Mutating a minibinder against an Actinomyces histidine kinase

The target is a histidine kinase from Actinomyces, possibly just one domain of it: MSERLTAGTAVQWAEGSWTAVVTPNGLMLLPPEVSDELVNRVWRLLRSGSATMTDVLDELLVAQGGRIASIPDFALLLLSDNGDVHLALRGVPALEVDGEIVDARAVSTWCETVLPAPSSVQVRVHEAPGARMRPVVDGVVAASVVRLGDQRTAAVVIDEA

The starting binder has 63 residues: SRRKREYLDERQMRRLFGVDADGYLDLEEDDRGRITVYEPPNYPGLSVNPEAVREWVREYRRR

The predicted pose of the binder on its target:
Amino acid sequence: MSERLTAGTAVQWAEGSWTAVVTPNGLMLLPPEVSDELVNRVWRLLRSGSATMTDVLDELLVAQGGRIASIPDFALLLLSDNGDVHLALRGVPALEVDGEIVDARAVSTWCETVLPAPSSVQVRVHEAPGARMRPVVDGVVAASVVRLGDQRTAAVVIDEA
Amino acid sequence: SRRKREYLDERQMRRLFGVDADGYLDLEEDDRGRITVYEPPNYPGLSVNPEAVREWVREYRRR
Repeated sequence: MSERLTAGTAVQWAEGSWTAVVTPNGLMLLPPEVSDELVNRVWRLLRSGSATMTDVLDELLVAQGGRIASIPDFALLLLSDNGDVHLALRGVPALEVDGEIVDARAVSTWCETVLPAPSSVQVRVHEAPGARMRPVVDGVVAASVVRLGDQRTAAVVIDEA
Repeated sequence: SRRKREYLDERQMRRLFGVDADGYLDLEEDDRGRITVYEPPNYPGLSVNPEAVREWVREYRRR
């Protein structure tokens, strides 16, 4: 059984322009124009360990005057005790789960789903060729990519010897 | 599934992955006997040689 992505899972990130809000309970990627004030509120909410998807989206909605159309692009990942990852994506962020790409570019609001016990999750918000991956435990960093777990790219698959 | 990590010297890394450094081969075998060999991380210019990897796996299975 692969290691599960539960609270406290190691997070790696690469430098970039977006704001990555990272806590042991989950993470959120927000565009650089989002205010420090909103970023700090999201960070505190995620650190509480009890934030739901709705709680976080309500914070964004309130900050944007109650209008869904004004909510920025984002990626939101909430970790749970059973290893499932609760995901919401809007706009630019692209997610890679165990080698498969998921994005929300075709929808007008956001894509929300539960990833059943993935081994790794990586979110990219722009290209950053050559950027080094670095660890973060808890805090706010400027990122292009965040990764939970060991991202594994298959080189060769040998089926039946 | 079973995970295994095998040390590869520079010659082996060059042959399998086109890398001029020693390193490790990561592989995973599932319950059906399917073997996945993963790309070594953090090697710019990685170039997988699939036939060399398959040959390596055949030798590995004889162990």

The site lies toward the target's C-terminus. It takes in strand residues Ala14, Val145, Arg147 and Ala155 to Ile158, with loop segments Ala128 to Met133, Arg152 to Ala154 and Asp159 to Ala161.

All structures here come from a model, and all binding effects are computed from them rather than measured. Each trial mutates the parent sequence, the best binder so far. The first parent is the starting binder, which the model cannot place on the target with confidence.

Trial 1. What does Arg3Trp/Thr36Gln/Glu39Phe do, changing the binder's first strand, its third strand and the loop that follows? Prediction: It underperforms the parent sequence in silico. Two charged side chains become aromatic, but neither version docks convincingly, so no contact explains the decline.

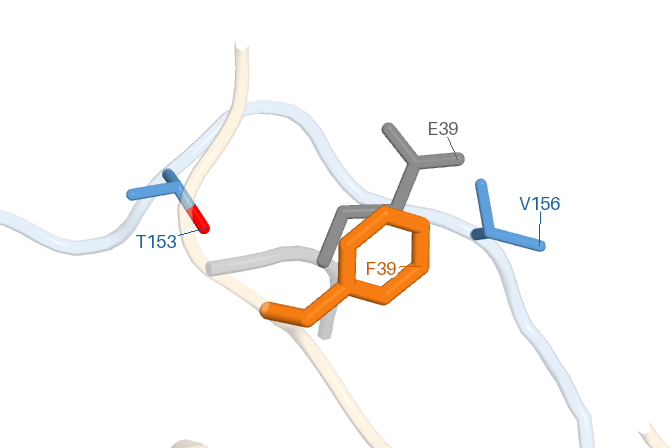
Glu39Phe near target Thr153 and Val156, with the old side chain gray, the new one orange and target residues blue. Here and below, any dashes link polar atoms that lie close in one sampled model; the text goes by what most predictions agree on, which may be fewer bonds.

Trial 2. How does Ile35Lys/Glu39Gln/Val48Leu fare, with one mutation in the third strand and two in loop positions? Prediction: The variant is less likely to bind, by the model. It adds a positive charge and removes a negative one, but its placement remains uncertain and no single mutation can be blamed.

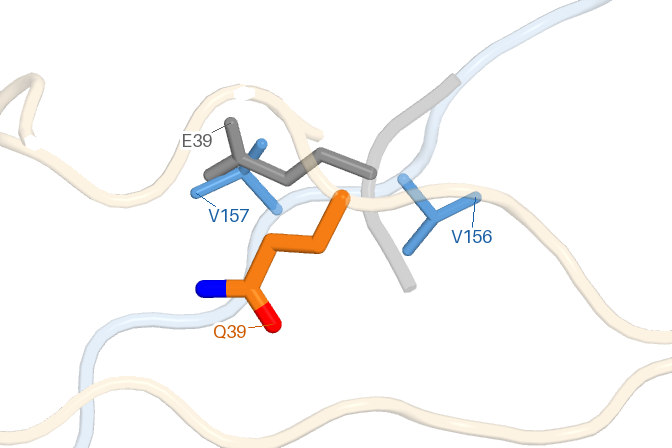
Glu39Gln with target Val156 and Val157.

Trial 3. What follows from Ile35Tyr alone in the third strand? Prediction: The mutation is predicted to be neutral. Exchanging a branched aliphatic side chain for an aromatic one leaves the binder without a defined interface.

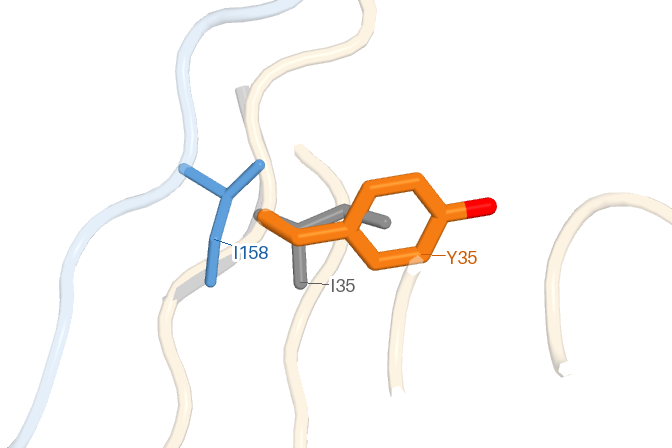
Ile35Tyr beside target Ile158.

Trial 4. What is the effect of Arg61Ser, near the end of the binder's second helix? Prediction: Affinity is expected to stay about the same. A long, positive side chain becomes small and polar, with no reliable contacts to compare on either side of the change.

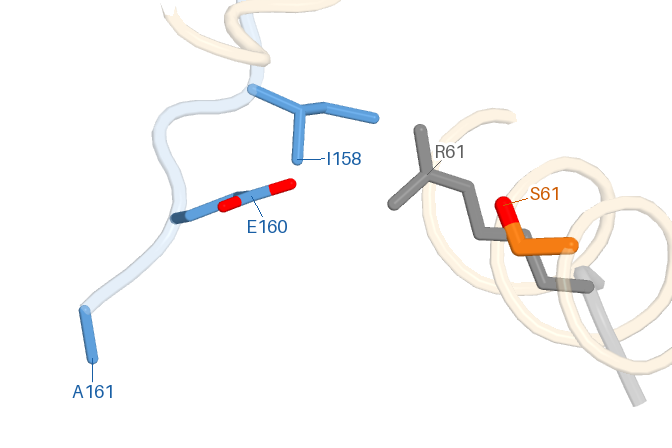
Arg61Ser with target Ile158, Glu160 and Ala161.

Trial 5. How does the larger ring of Ile35Trp do in the third strand? Prediction: It performs about as well as the parent sequence in silico. As with tyrosine, aromatic bulk here does not settle the binder onto the target.

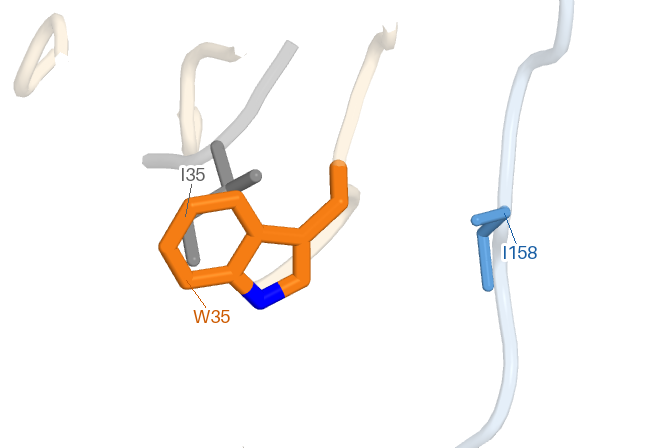
Ile35Trp beside target Ile158.

Trial 6. What happens with Arg3Gln/Asn42Asp/Pro50Glu, in the first strand, the loop and the second helix? Prediction: The variant is more likely to bind, by the model, and becomes the parent sequence. A defined binding mode now appears. Binder Asp42 hydrogen bonds backbone to backbone with target Met133, Glu50 rests against target Val156, and Gln3 grazes target Arg152. Lowering the binder's positive charge may suit this arginine-bearing surface, but the three contributions cannot be separated.

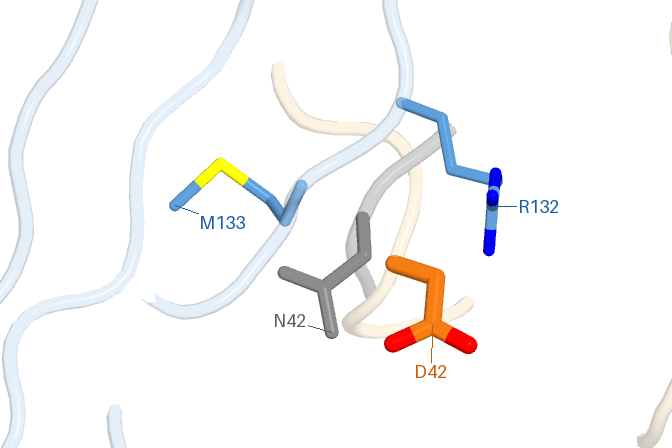
Asn42Asp with target Arg132 and Met133.

Trial 7. What does Gln3Arg/Val53Gln/Arg54Phe do, restoring the first strand's arginine and altering the second helix? Prediction: It is far inferior by the score. In the parent sequence, binder Val53 and Arg54 both lie against target Val156, and Arg54 also covers Ile158. The variant has no dependable placement. A polar glutamine or rigid ring may fit this hydrophobic patch poorly, or Arg3 may be repelled by target Arg152.

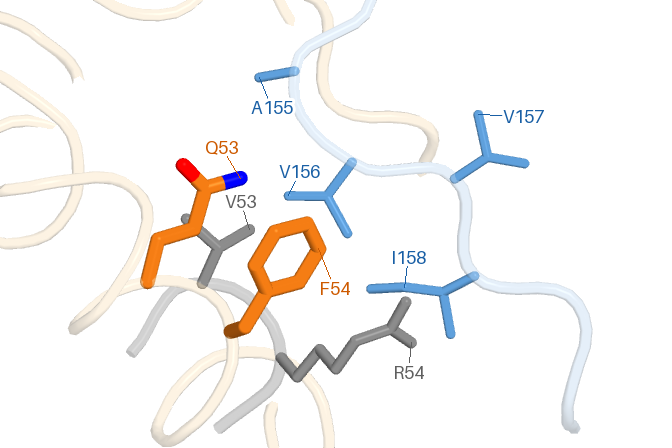
Arg54Phe/Val53Gln with target Ala155, Val156, Val157 and Ile158.

Trial 8. How does Glu39Tyr fare, just past the binder's third strand? Prediction: It is expected to reduce affinity. Binder Glu39 makes a main-chain hydrogen bond with target Thr153 and sits against Thr153 and Ala155. With tyrosine the model no longer places the binder confidently, for reasons these contacts do not reveal.

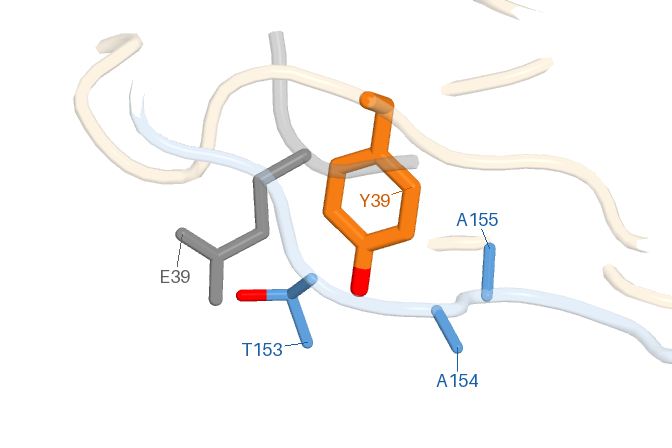
Glu39Tyr with target Thr153, Ala154 and Ala155.

Trial 9. What comes of Arg34Tyr/Ile35Val/Arg61Tyr, in the third strand and second helix? Prediction: The combination is predicted to be deleterious. In the parent sequence, binder Arg34 forms a salt bridge with target Asp159 and leans on Val157, Ile35 pairs its backbone with target Ile158, and Arg61 brushes Ile158 and Glu160. The variant's docking is uncertain. Tyrosine cannot make the salt bridge, which is one possible cause among the three changes.

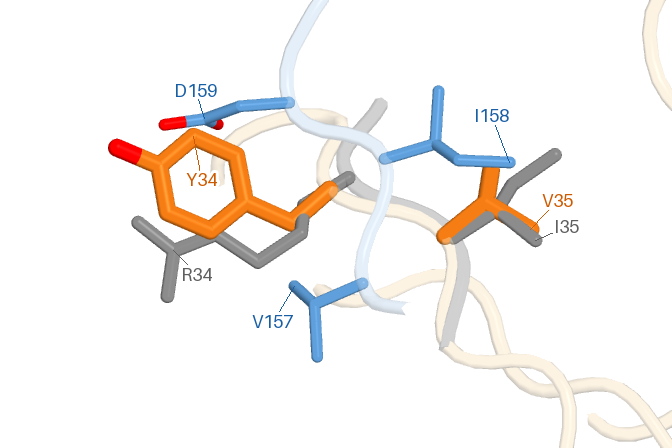
Arg34Tyr/Ile35Val with target Val157, Ile158 and Asp159.

Trial 10. What does Pro44Val do in the binder's loop? Prediction: It outperforms the parent sequence in silico by a wide margin and is carried forward. Pro44 rests only on target Met133. Val44 nestles against target Ala131, Met133 and Val145 and forms backbone hydrogen bonds with Gly130 and Ala131, while binder Gly45 gains one with Gly130. Valine has the backbone NH that proline lacks, and probably benefits from combining it with a compact hydrophobic side chain.

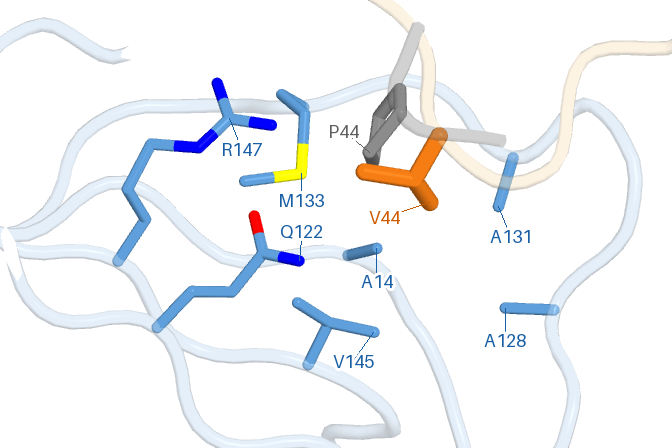
Pro44Val with target residues including Ala131, Met133 and Val145.

Trial 11. How does Glu39Tyr fare with Val44 in place? Prediction: It is now expected to enhance affinity, and joins the parent sequence. Binder Tyr39 keeps the glutamate's backbone bond to target Thr153 and extends its packing from Thr153 and Ala155 to include Ala154. Binder Tyr38 also gains contact with Thr153. Only position 44 differs from trial 8, which suggests that the ring helps once the loop is anchored.

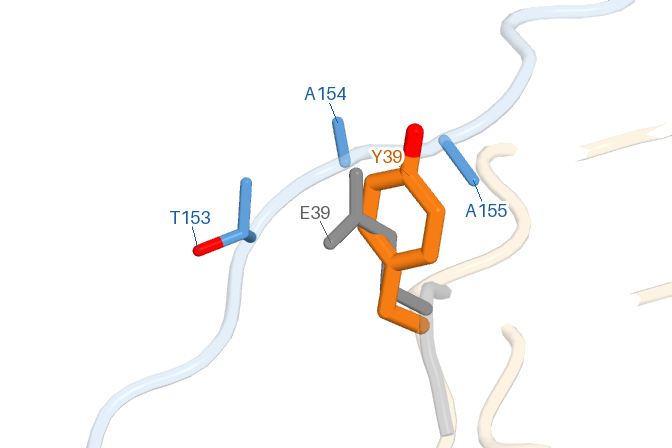
Glu39Tyr with target Thr153, Ala154 and Ala155.

Trial 12. What is the effect of Tyr39Gln/Asp42Ser/Tyr43Pro, all in that loop? Prediction: The variant is much less likely to bind, by the model. Binder Gln39 still bonds to target Thr153 but loses touch with Ala154. Ser42 gives up the backbone bond to target Met133, and Pro43 the packing on Ala131 and Arg132. Binder Pro41 and Val44 lose their hydrogen bonds too. Proline may distort the loop, though its effect is not isolated.

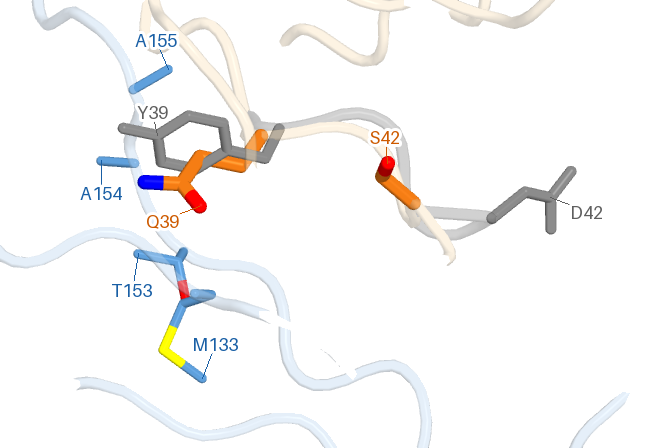
Tyr39Gln/Asp42Ser with target Met133, Thr153, Ala154 and Ala155.

Trial 13. What happens with Pro41Ala in the same loop? Prediction: It is predicted to be strongly deleterious. The backbone of binder Pro41 accepts a hydrogen bond from target Arg147. Alanine could do so too, yet the binding mode becomes uncertain. The proline ring probably holds the loop in a shape that fits.

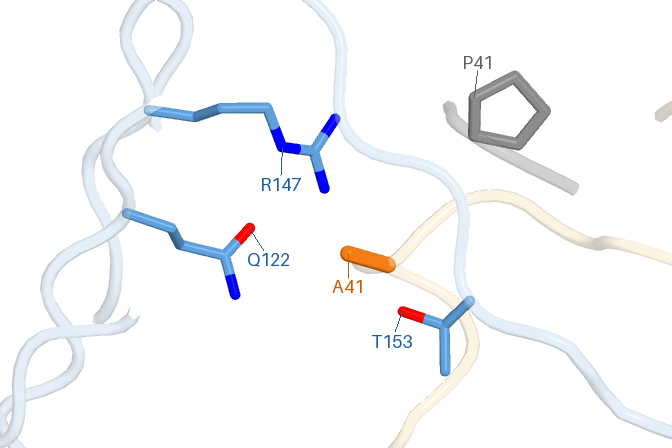
Pro41Ala with target Gln122, Arg147 and Thr153.

Trial 14. How does Tyr39Trp compare, exchanging one aromatic loop residue for another? Prediction: It underperforms badly in silico. Binder Tyr39 lies along target Thr153, Ala154 and Ala155, whereas the tryptophan variant cannot be placed reliably. A site that accommodates glutamate, glutamine and tyrosine may lack room for a double ring.

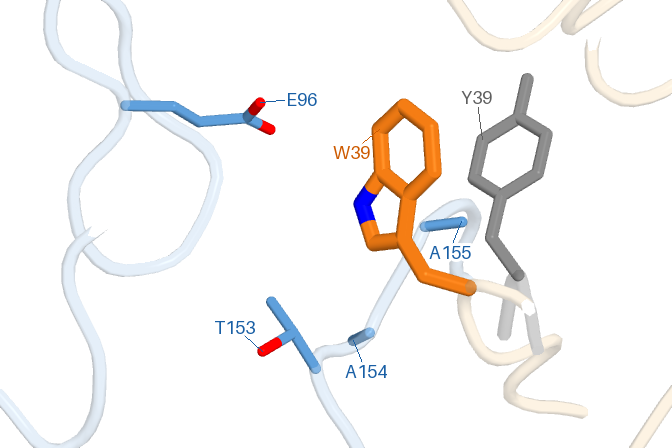
Tyr39Trp with target Glu96, Thr153, Ala154 and Ala155.

Trial 15. What does Val44Asp do in the loop? Prediction: A large reduction in affinity is expected. Binder Asp44 keeps none of valine's backbone bonds or packing, and Pro41 loses its bond to target Arg147. Aspartate is close to valine in size, so the likely problem is putting a charge against target Ala131, Met133 and Val145.

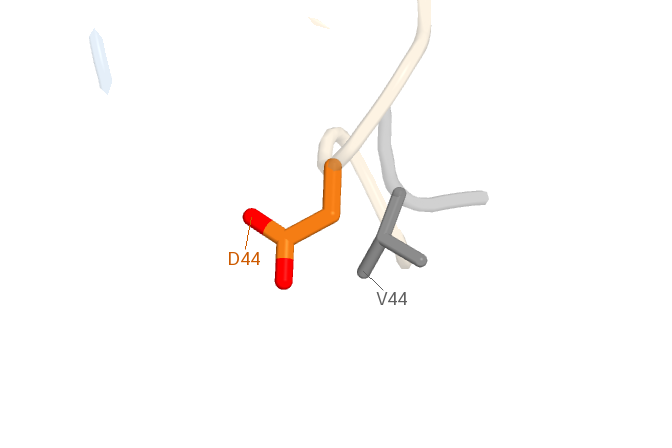
Close-up of Val44Asp, with no target residue near enough to be drawn.

Trial 16. What follows from Ile35Val alone in the third strand? Prediction: The variant is markedly inferior by the score. Binder Ile35 meets target Ile158 through a backbone hydrogen bond, which valine could also form, so the contacts do not explain why the docking becomes uncertain. This mutation may have contributed in trial 9 as well.

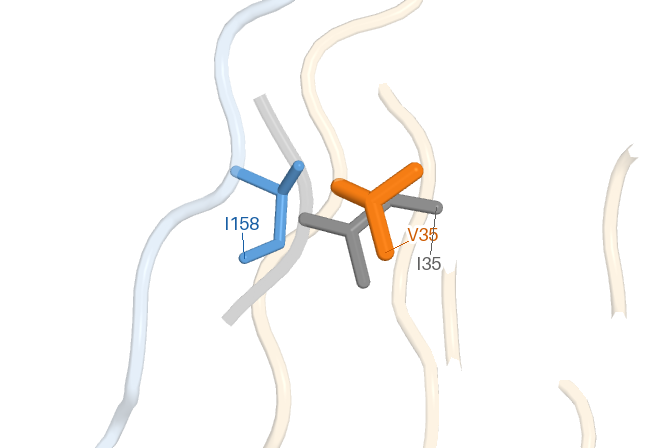
Ile35Val beside target Ile158.

Trial 17. How does Val44Leu fare in the loop? Prediction: It is far less likely to bind, by the model. The valine's contacts with target Gly130, Ala131, Met133 and Val145 give way to an ill-defined complex. Leucine is also hydrophobic and has a backbone NH, so its greater length and different branching probably explain the poor fit.

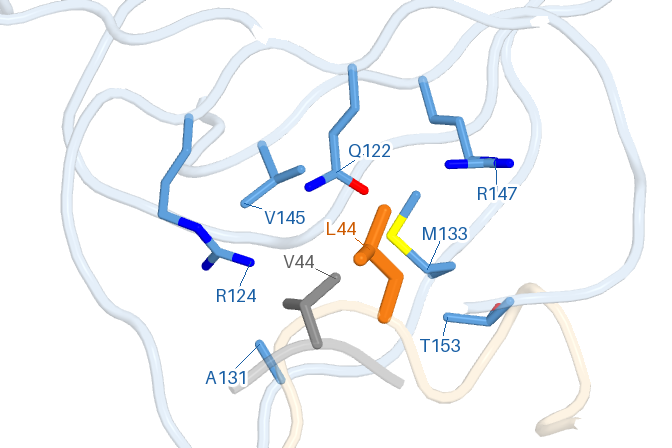
Val44Leu with target residues including Ala131, Met133 and Val145.

The best design comes from trial 11 and carries Arg3Gln/Glu39Tyr/Asn42Asp/Pro44Val/Pro50Glu. It far outperforms the starting binder in silico and has a confidently modelled interface: SRQKREYLDERQMRRLFGVDADGYLDLEEDDRGRITVYYPPDYVGLSVNEEAVREWVREYRRR

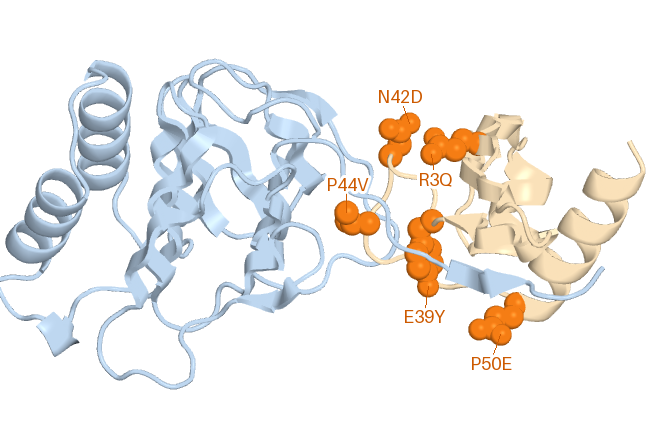
The final complex, with the target pale blue, the binder pale orange and side chains that differ from the start as orange spheres.

For this target, the predictions favor backbone pairing supported by closely fitted side chains. Binder Ile35, Val37 and Tyr39 hydrogen bond along the target's Thr153 to Ile158 stretch, while binder Asp42, Val44 and Gly45 bond to its Gly130 to Met133 loop. Position 44 does best with small, branched, hydrophobic valine, and with that in place position 39 prefers tyrosine. Proline at 41 and isoleucine at 35 are worth keeping.

Around this core, binder Tyr43 lies on target Ala131 and Arg132, and helix residues Glu50, Val53, Arg54 and Val57 offer nonpolar surface to target Val156 and Ile158. Binder Arg34 and Glu28 form salt bridges with target Asp159 and Arg152, respectively, although none of these supporting contacts is tested alone. The predictions argue against aspartate, leucine or proline at 44, tryptophan at 39, alanine at 41 and valine at 35. They also caution against changing several interface residues at once, or judging a mutation apart from the sequence around it.